# Reshaping a minibinder against an SseB domain protein

The starting design was a 65-residue minibinder that lay with two helices against its target, an SseB protein N-terminal domain-containing protein from Chloroflexales.

Target sequence: MQWLDSPQAIQLPSAEVTTLMRQALTTFVLRRSAMIAALPPLSLIATPTRSSSDLTYVLFENIDGNTQRQYIITIQEESPSSWRMIVNAAPPVVGKMLLSVGKVQSFVAHFNHTGEARFEGIPVDMIFNPDEPDLEFAVLRP

Starting binder sequence: SKAFVETLYEVMMKGFRKKLRKLKKRLEESESERDRREIKEEIEEVKEAMKKLDKQYREFVRENA

Structure prediction before any mutation:
Amino acid sequence: MQWLDSPQAIQLPSAEVTTLMRQALTTFVLRRSAMIAALPPLSLIATPTRSSSDLTYVLFENIDGNTQRQYIITIQEESPSSWRMIVNAAPPVVGKMLLSVGKVQSFVAHFNHTGEARFEGIPVDMIFNPDEPDLEFAVLRP
Amino acid sequence: SKAFVETLYEVMMKGFRKKLRKLKKRLEESESERDRREIKEEIEEVKEAMKKLDKQYREFVRENA
Repeated sequence: MQWLDSPQAIQLPSAEVTTLMRQALTTFVLRRSAMIAALPPLSLIATPTRSSSDLTYVLFENIDGNTQRQYIITIQEESPSSWRMIVNAAPPVVGKMLLSVGKVQSFVAHFNHTGEARFEGIPVDMIFNPDEPDLEFAVLRP
Repeated sequence: SKAFVETLYEVMMKGFRKKLRKLKKRLEESESERDRREIKEEIEEVKEAMKKLDKQYREFVRENA
């Protein structure tokens, strides 16, 4: 429910999300099993140091086997039930990032001039529930 | 934070239990030996993930008692 009220949320039919993914500059999938496997020990997550609670994923945009751009995805606790996702593109990209869950819930964040895009207020269930569909990302033109 | 760890545990265990129920139902409905073997393997993977999470949570509770 919280997702539907977000200013970043967009209501699109799943077929339209599929079309956007096909037209994307690049796409990524974060599998639930990989996200859960990458969790630090729970005792470290409970510690009030910022670096111990961050989850970081590095994704590469490759053309003909050569890395063209790196995307660093950082997932951070805002509160016990709410998370933030920060995406940094190096070199910076002009455009926006689409985040999709099962092609039925979608969110958009724009890259700023330093190559950063931010998703705020993401429910913990959307990120960490192993029964939910995998997280799909698409880098879209402006 | 401790509240975050408790929330994570609850969310993940609820999701694993639901996933396990779905897999057991698919196993009951499956007629192919190949499909049944694959479903059983997935059930064991889920059970193992739940055991690891539960162990980590018990250690967390003990360390914060």

The structures and binding effects were all model predictions, and experiments might tell a different story.

The binder's first helix made most of the contacts. Near its beginning, F4 and V5 covered a patch that included target L42, I45, A46 and W83. Further along, L8, M12 and F16 met a hydrophobic surface formed by target I36, L39, F128 and P130, and K22 made a salt bridge with target D131. The second helix rested on target L42 and A46.

In each round, a script mutated the incumbent, meaning the best design so far, and the variant was compared with it. Mutations were always on the binder.

## Round 1: K2->L

K2, at the start of the first helix, only grazed target A46. With leucine there, predicted binding was essentially unchanged. Leucine made the same glancing contact, so the position probably lay too far out for a hydrophobic side chain to matter. The starting design stayed.

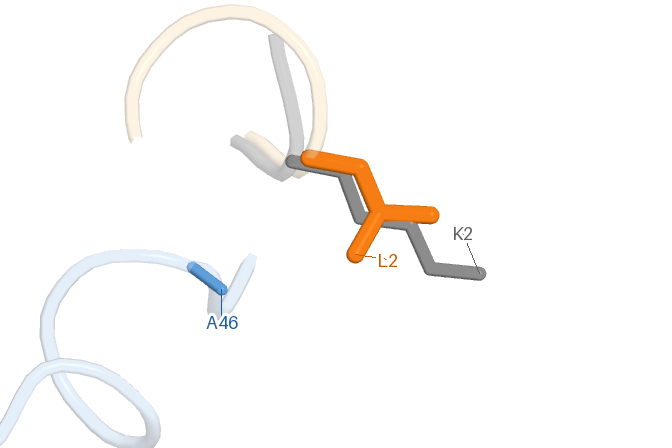
K2->L beside target A46, with the old side chain in gray, the new one in orange and target residues in blue. Each close-up shows one of several predicted models, with close polar atoms joined by dashes; the text goes by what most predictions agree on, which may be fewer bonds.

## Round 2: F4->Y and L8->G

Binder F4 sat against target I45, E77, P80 and W83, while L8, one turn along, touched target F128. The pair was strongly disfavored by the calculation and dropped. The variant could not be placed reliably on the target. Glycine removes a side chain and tends to destabilize helices, and tyrosine adds a hydroxyl that can be costly to bury, so either mutation might have been responsible.

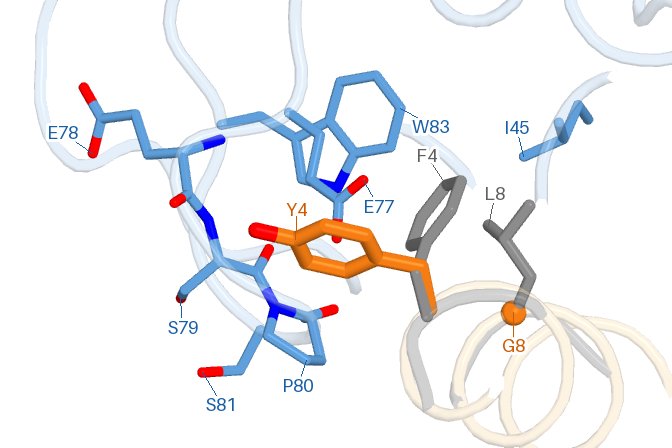
F4->Y and L8->G laid onto the earlier design's pose, near target I45, E77, P80 and W83.

## Round 3: V11->S and F16->I

Further along the first helix, V11 touched target N129, and F16 lay against target I36 and P130. Changing both brought a large predicted loss, and neither was kept. No dependable binding arrangement emerged. Two smaller side chains may have covered too little of the target, though their effects could not be separated.

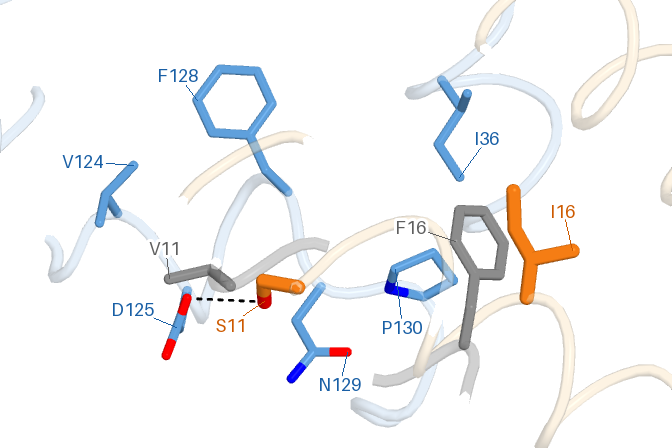
V11->S and F16->I with target I36, V124, D125, F128, N129 and P130.

## Round 4: V11->T

The same valine, next to target N129, became threonine. The calculation had no clear preference, so the incumbent remained. T11 touched target V124, F128 and N129, while binder S1 lost its hydrogen bond to target E77 and binder A3 left target P80. Threonine has nearly the shape of valine, which may explain why its hydroxyl was tolerated.

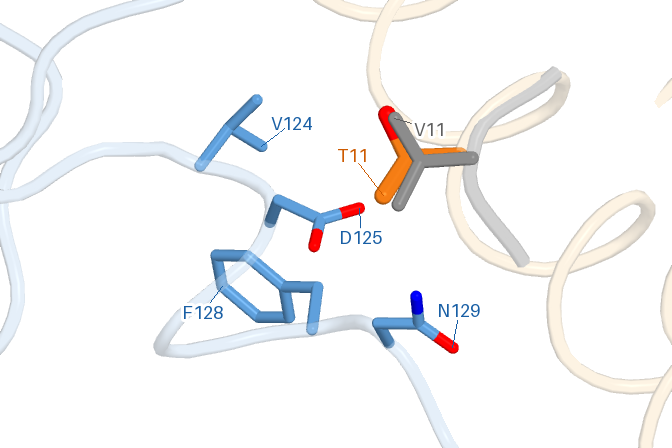
V11->T among target V124, D125, F128 and N129.

## Round 5: G15->R

G15, in the first helix, only brushed the target loop of N129, P130 and D131. Arginine was predicted to weaken binding greatly and was discarded. The model found no trustworthy placement for this variant. Perhaps the helix passed too close to the loop to accommodate a long side chain: a residue with little contact need not have room to grow.

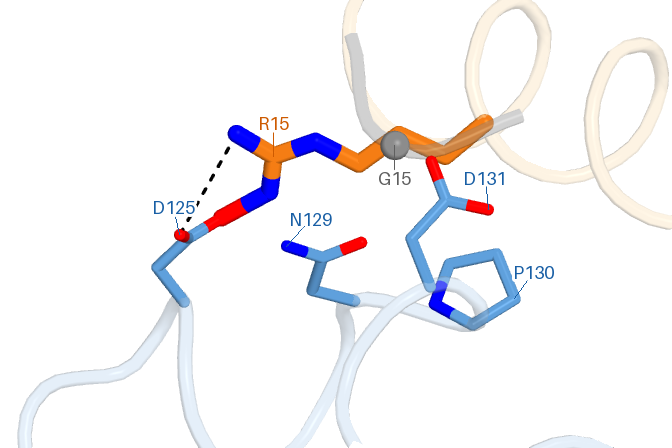
G15->R near target D125, N129, P130 and D131.

## Round 6: V5->W

Binder V5 nestled among target L42, I45 and A46. With tryptophan in its place, predicted binding was weaker, and valine stayed. The variant's position on the target was uncertain, but a plausible reading was that the bulky indole ring did not fit a space suited to valine.

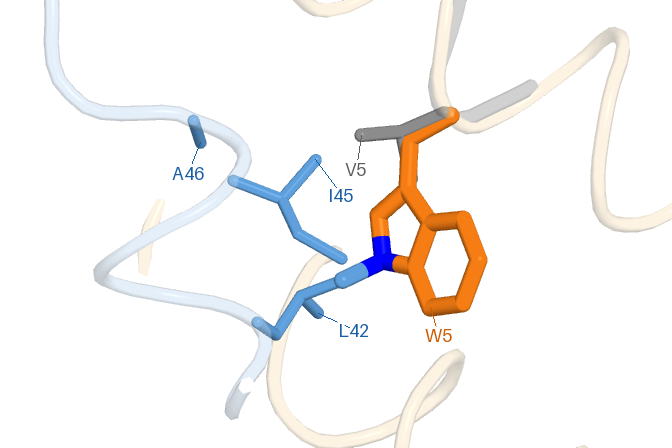
V5->W with target L42, I45 and A46.

## Round 7: M12->L

From the first helix, M12 reached target I36, L39, F128 and P130. Leucine made little difference to predicted binding and was not adopted. It retained target I36 and F128 but not the other two, while binder K18 gained a salt bridge with target D131. These changes may have offset each other.

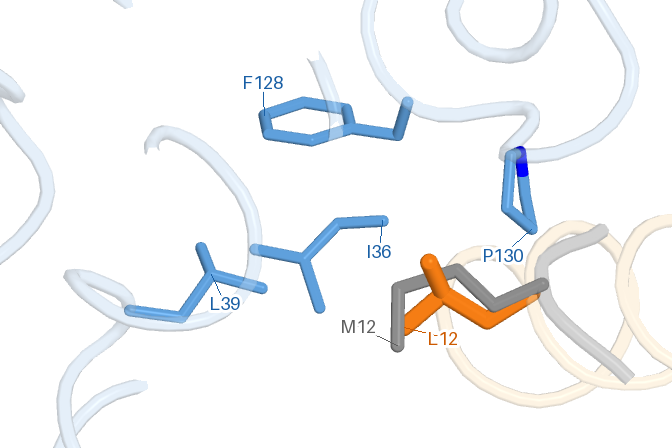
M12->L facing target I36, L39, F128 and P130.

## Round 8: S1->I

At the binder's tip, S1 made backbone-to-backbone hydrogen bonds with target I45 and A46, as well as a hydrogen bond to target E77. Isoleucine was about neutral in the calculation, leaving the incumbent in place. I1 simply rested on target A46. Elsewhere, packing was gained at target L42, L55 and D131 and lost at L39 and P80. The serine's hydrogen bonds therefore seemed replaceable.

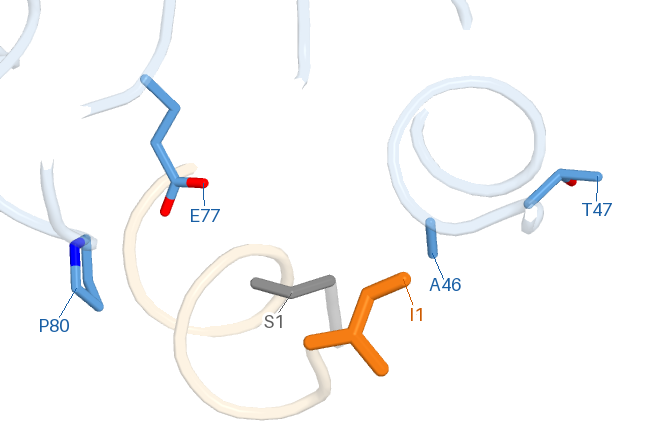
S1->I near target A46, T47, E77 and P80.

## Round 9: Q56->D

On the second helix, Q56 leaned against target L42. Aspartate was predicted to strengthen binding, and this variant became the incumbent. D56 touched target P41 and L42 and formed a hydrogen bond to the L42 backbone, while binder E63 gained one to target S43.

Target L42 sat at the beginning of a helix, where backbone NH groups lack their usual partners. A short, negatively charged side chain is well suited to capping such a site, which likely explained the gain.

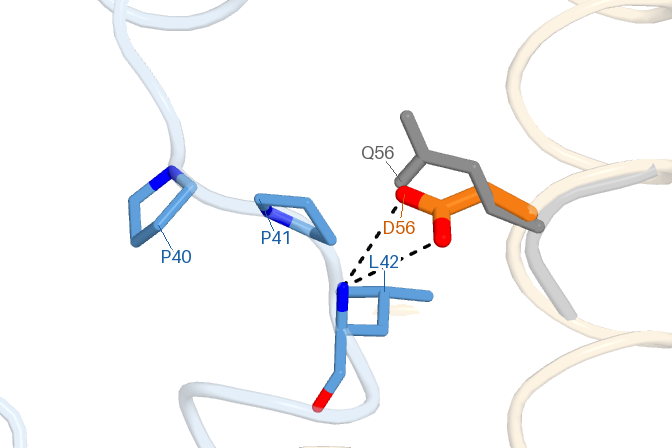
Q56->D beside target P40, P41 and L42.

## Round 10: K18->N and K22->A

Both of these first-helix lysines touched target D131, and K22 formed a salt bridge with it. Replacing them left predicted binding about where it was, so the incumbent was unchanged. N18 still reached target D131, whereas A22 had no lasting contact. The salt bridge apparently contributed little, as often happens when water can compete for the charges.

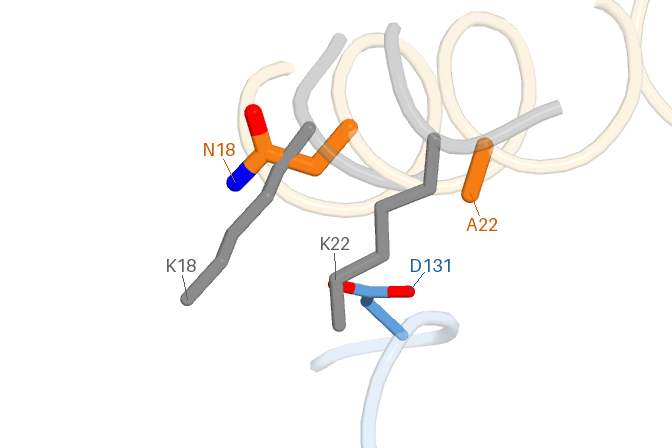
K18->N and K22->A with target D131.

## Round 11: L8->Q

Binder L8 lay against the aromatic target residue F128. Glutamine was expected to hurt binding and was not kept. Q8 touched target L42 and F128, and new contacts appeared elsewhere, including a salt bridge from binder K14 to target D125. However, binder S1, V5 and M12 lost interactions with target E77, I45 and I36, respectively. Placing a polar amide between hydrophobic residues probably cost more than the new contacts returned.

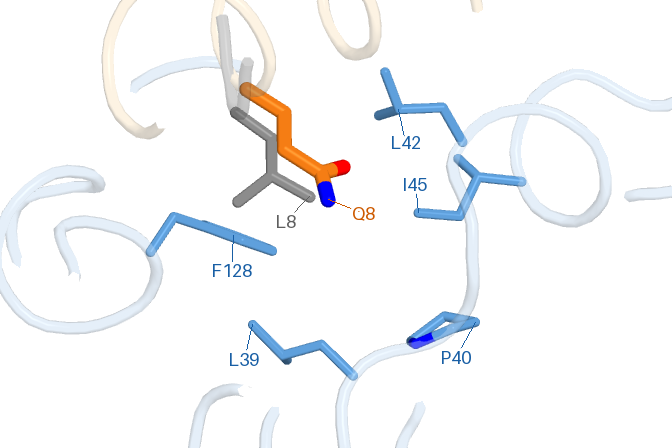
L8->Q among target L39, P40, L42, I45 and F128.

## Round 12: L8->I

The same leucine, against target F128, next became isoleucine. The result was a predicted gain, and I8 joined D56 in the incumbent. I8 reached target W83 as well as F128. Binder V11 picked up target F128, binder L53 met target L42, and binder K14 paired with target D125, although some contacts near the binder's tip were lost.

That salt bridge had also appeared with glutamine, so it was unlikely to be the whole explanation. More probably, isoleucine kept the site hydrophobic while its branching fitted the surface better.

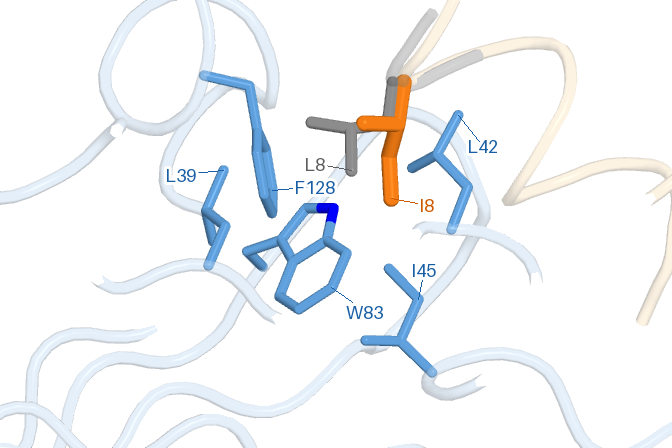
L8->I among target L39, L42, I45, W83 and F128.

## Round 13: F4->M and F16->Y

In the incumbent, F4 touched target I45, E77, P80 and W83, and F16 rested on target P130. The calculation favored the double mutation, and both changes were carried forward. M4 exchanged target P80 for L55 and kept the other neighbors, while Y16 stayed on target P130. Binder I8 gained target L42, binder K19 reached target D131, and D56 added a hydrogen bond to the backbone of target S43. Binder M12 lost target L39.

Flexible methionine may have settled further into its patch, while tyrosine preserved an aromatic ring against proline. Neither mutation was tested alone, so the credit belonged to the pair.

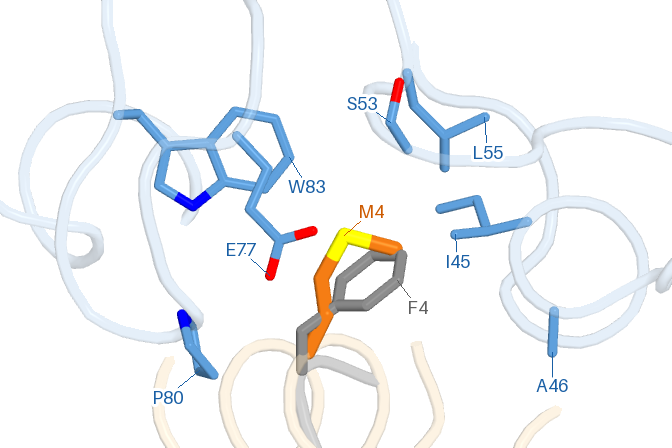
F4->M with target I45, L55, E77, P80 and W83 among its neighbors.

## Round 14: K14->R

K14, on the first helix, now formed a salt bridge with target D125. Arginine brought neither a clear predicted gain nor a loss, and lysine stayed. R14 made the same bridge, suggesting that either positive side chain could serve.

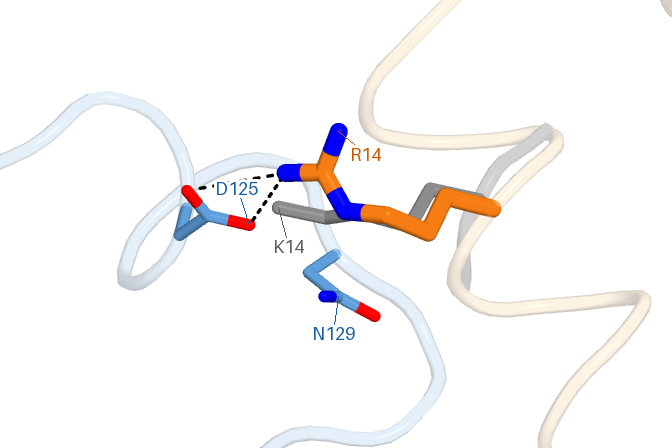
K14->R near target D125 and N129.

## Round 15: T7->V and V11->L

Binder T7 touched target P80 and V124, and V11 lay against target V124, D125, F128 and N129. Together the mutations were predicted to weaken binding, so the incumbent held. V7 made no consistent contact, while L11 kept valine's neighbors. Binder M12 gained target P130, but M4 lost target L55, K19 lost target D131, and the K14 salt bridge disappeared. The larger leucine may have nudged the helix, or threonine's hydroxyl may have mattered.

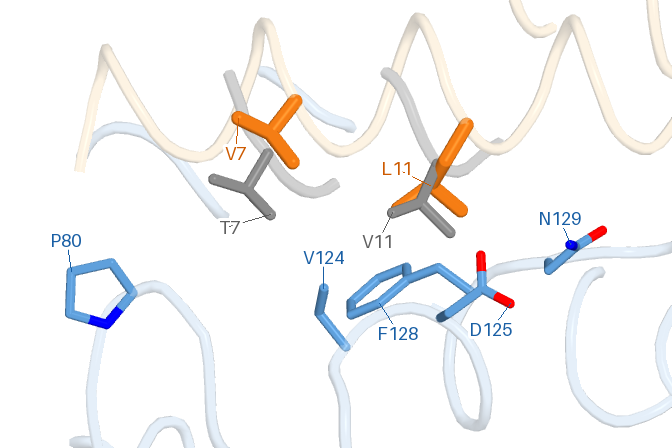
T7->V and V11->L with target P80, V124, D125, F128 and N129.

## Round 16: Y9->K

Y9, in the first helix, leaned on target L42. Predicted binding with lysine was much the same, and the mutation was left behind. K9 still touched target L42, so an aromatic ring seemed unnecessary there. Binder D56 lost its hydrogen bonds to target S43 without an evident net cost.

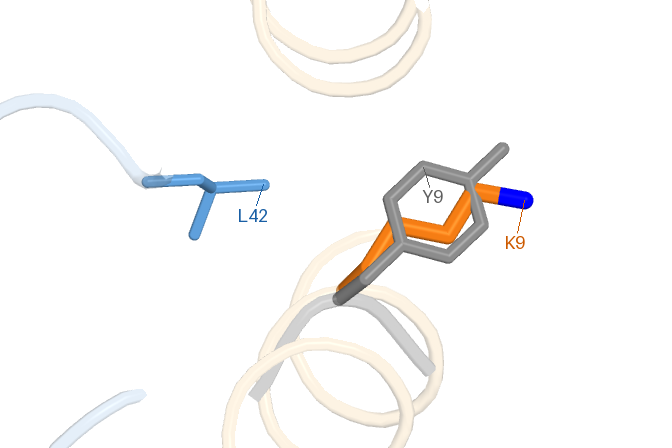
Y9->K beside target L42.

## Round 17: M4->F and Y16->L

Binder M4 sat among target I45, L55, E77 and W83, and Y16 lay on target P130. With both replaced, predicted binding was far weaker, and the variant was rejected. F4 did not reach target L55, although L16 still touched target P130. On the other helix, D56 lost its hydrogen bonds to target L42 and S43, hinting that the binder had shifted.

Earlier incumbents had carried F4, so suspicion fell on the loss of the ring at position 16, but this comparison did not isolate it.

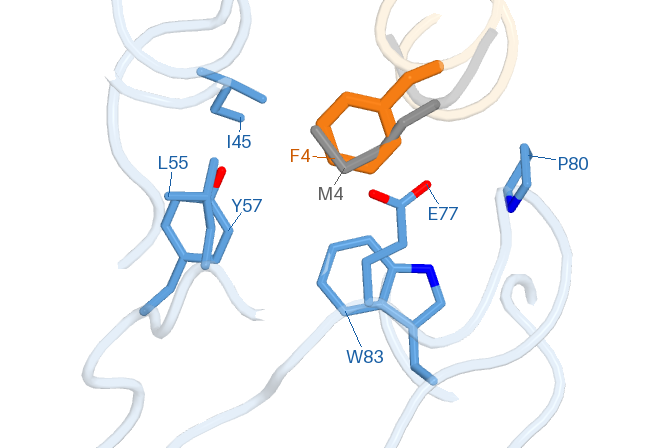
M4->F among target I45, L55, Y57, E77, P80 and W83.

## Round 18: N64->Y

Near the end of the second helix, N64 made only faint contact with target A46. Tyrosine left predicted binding roughly level and was not retained. Y64 settled against target A46 and hydrogen-bonded to target T47, while binder D56 lost a hydrogen bond to target S43. The new contacts at the rim may have been worth little, or been offset by that loss.

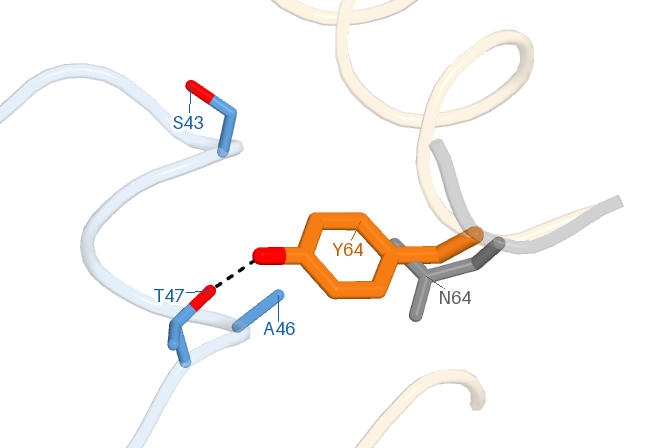
N64->Y near target S43, A46 and T47.

## The resulting design: F4->M, L8->I, F16->Y and Q56->D

The best design overall was the one from round 13.

Final binder sequence: SKAMVETIYEVMMKGYRKKLRKLKKRLEESESERDRREIKEEIEEVKEAMKKLDKDYREFVRENA

Its predicted binding was far stronger than that of the starting design, and its interface was modelled with confidence.

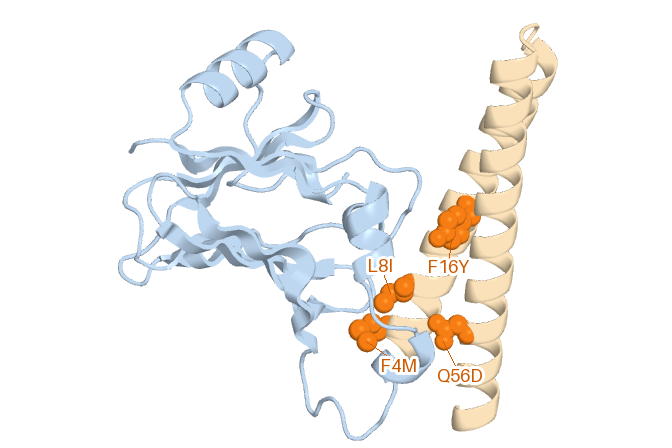
The whole final complex, with the target in pale blue, the binder in pale orange and the side chains that differ from the start as orange spheres.

## What this target wanted from a binder

The predictions favored a closely fitted hydrophobic face on the binder's first helix. Methionine at position 4 reached target I45, L55 and W83, a compact valine at 5 sat among target L42, I45 and A46, and isoleucine at 8 met target L42 and F128 in the final model. Position 11 accepted a small branched residue, valine or threonine, and position 12 took methionine or leucine against target I36 and F128. Every incumbent had an aromatic ring at 16 against target P130, although the preferences at 4 and 16 came only from paired mutations.

On the second helix, the calculation favored aspartate at 56, where it could accept hydrogen bonds from the backbone of target L42 and S43. Lysine and arginine served about equally at 14, opposite target D125, and the substitutions tried at binder positions 1, 2, 9, 18, 22 and 64 made little difference.

The predictions argued against tryptophan at 5, arginine in place of G15 and polar glutamine at 8. They also disfavored the pairs that put glycine at 8, removed the ring at 16, or combined valine at 7 with leucine at 11. Overall, they favored hydrophobic side chains sized to the available space, together with a short acidic residue at the start of the target's helix.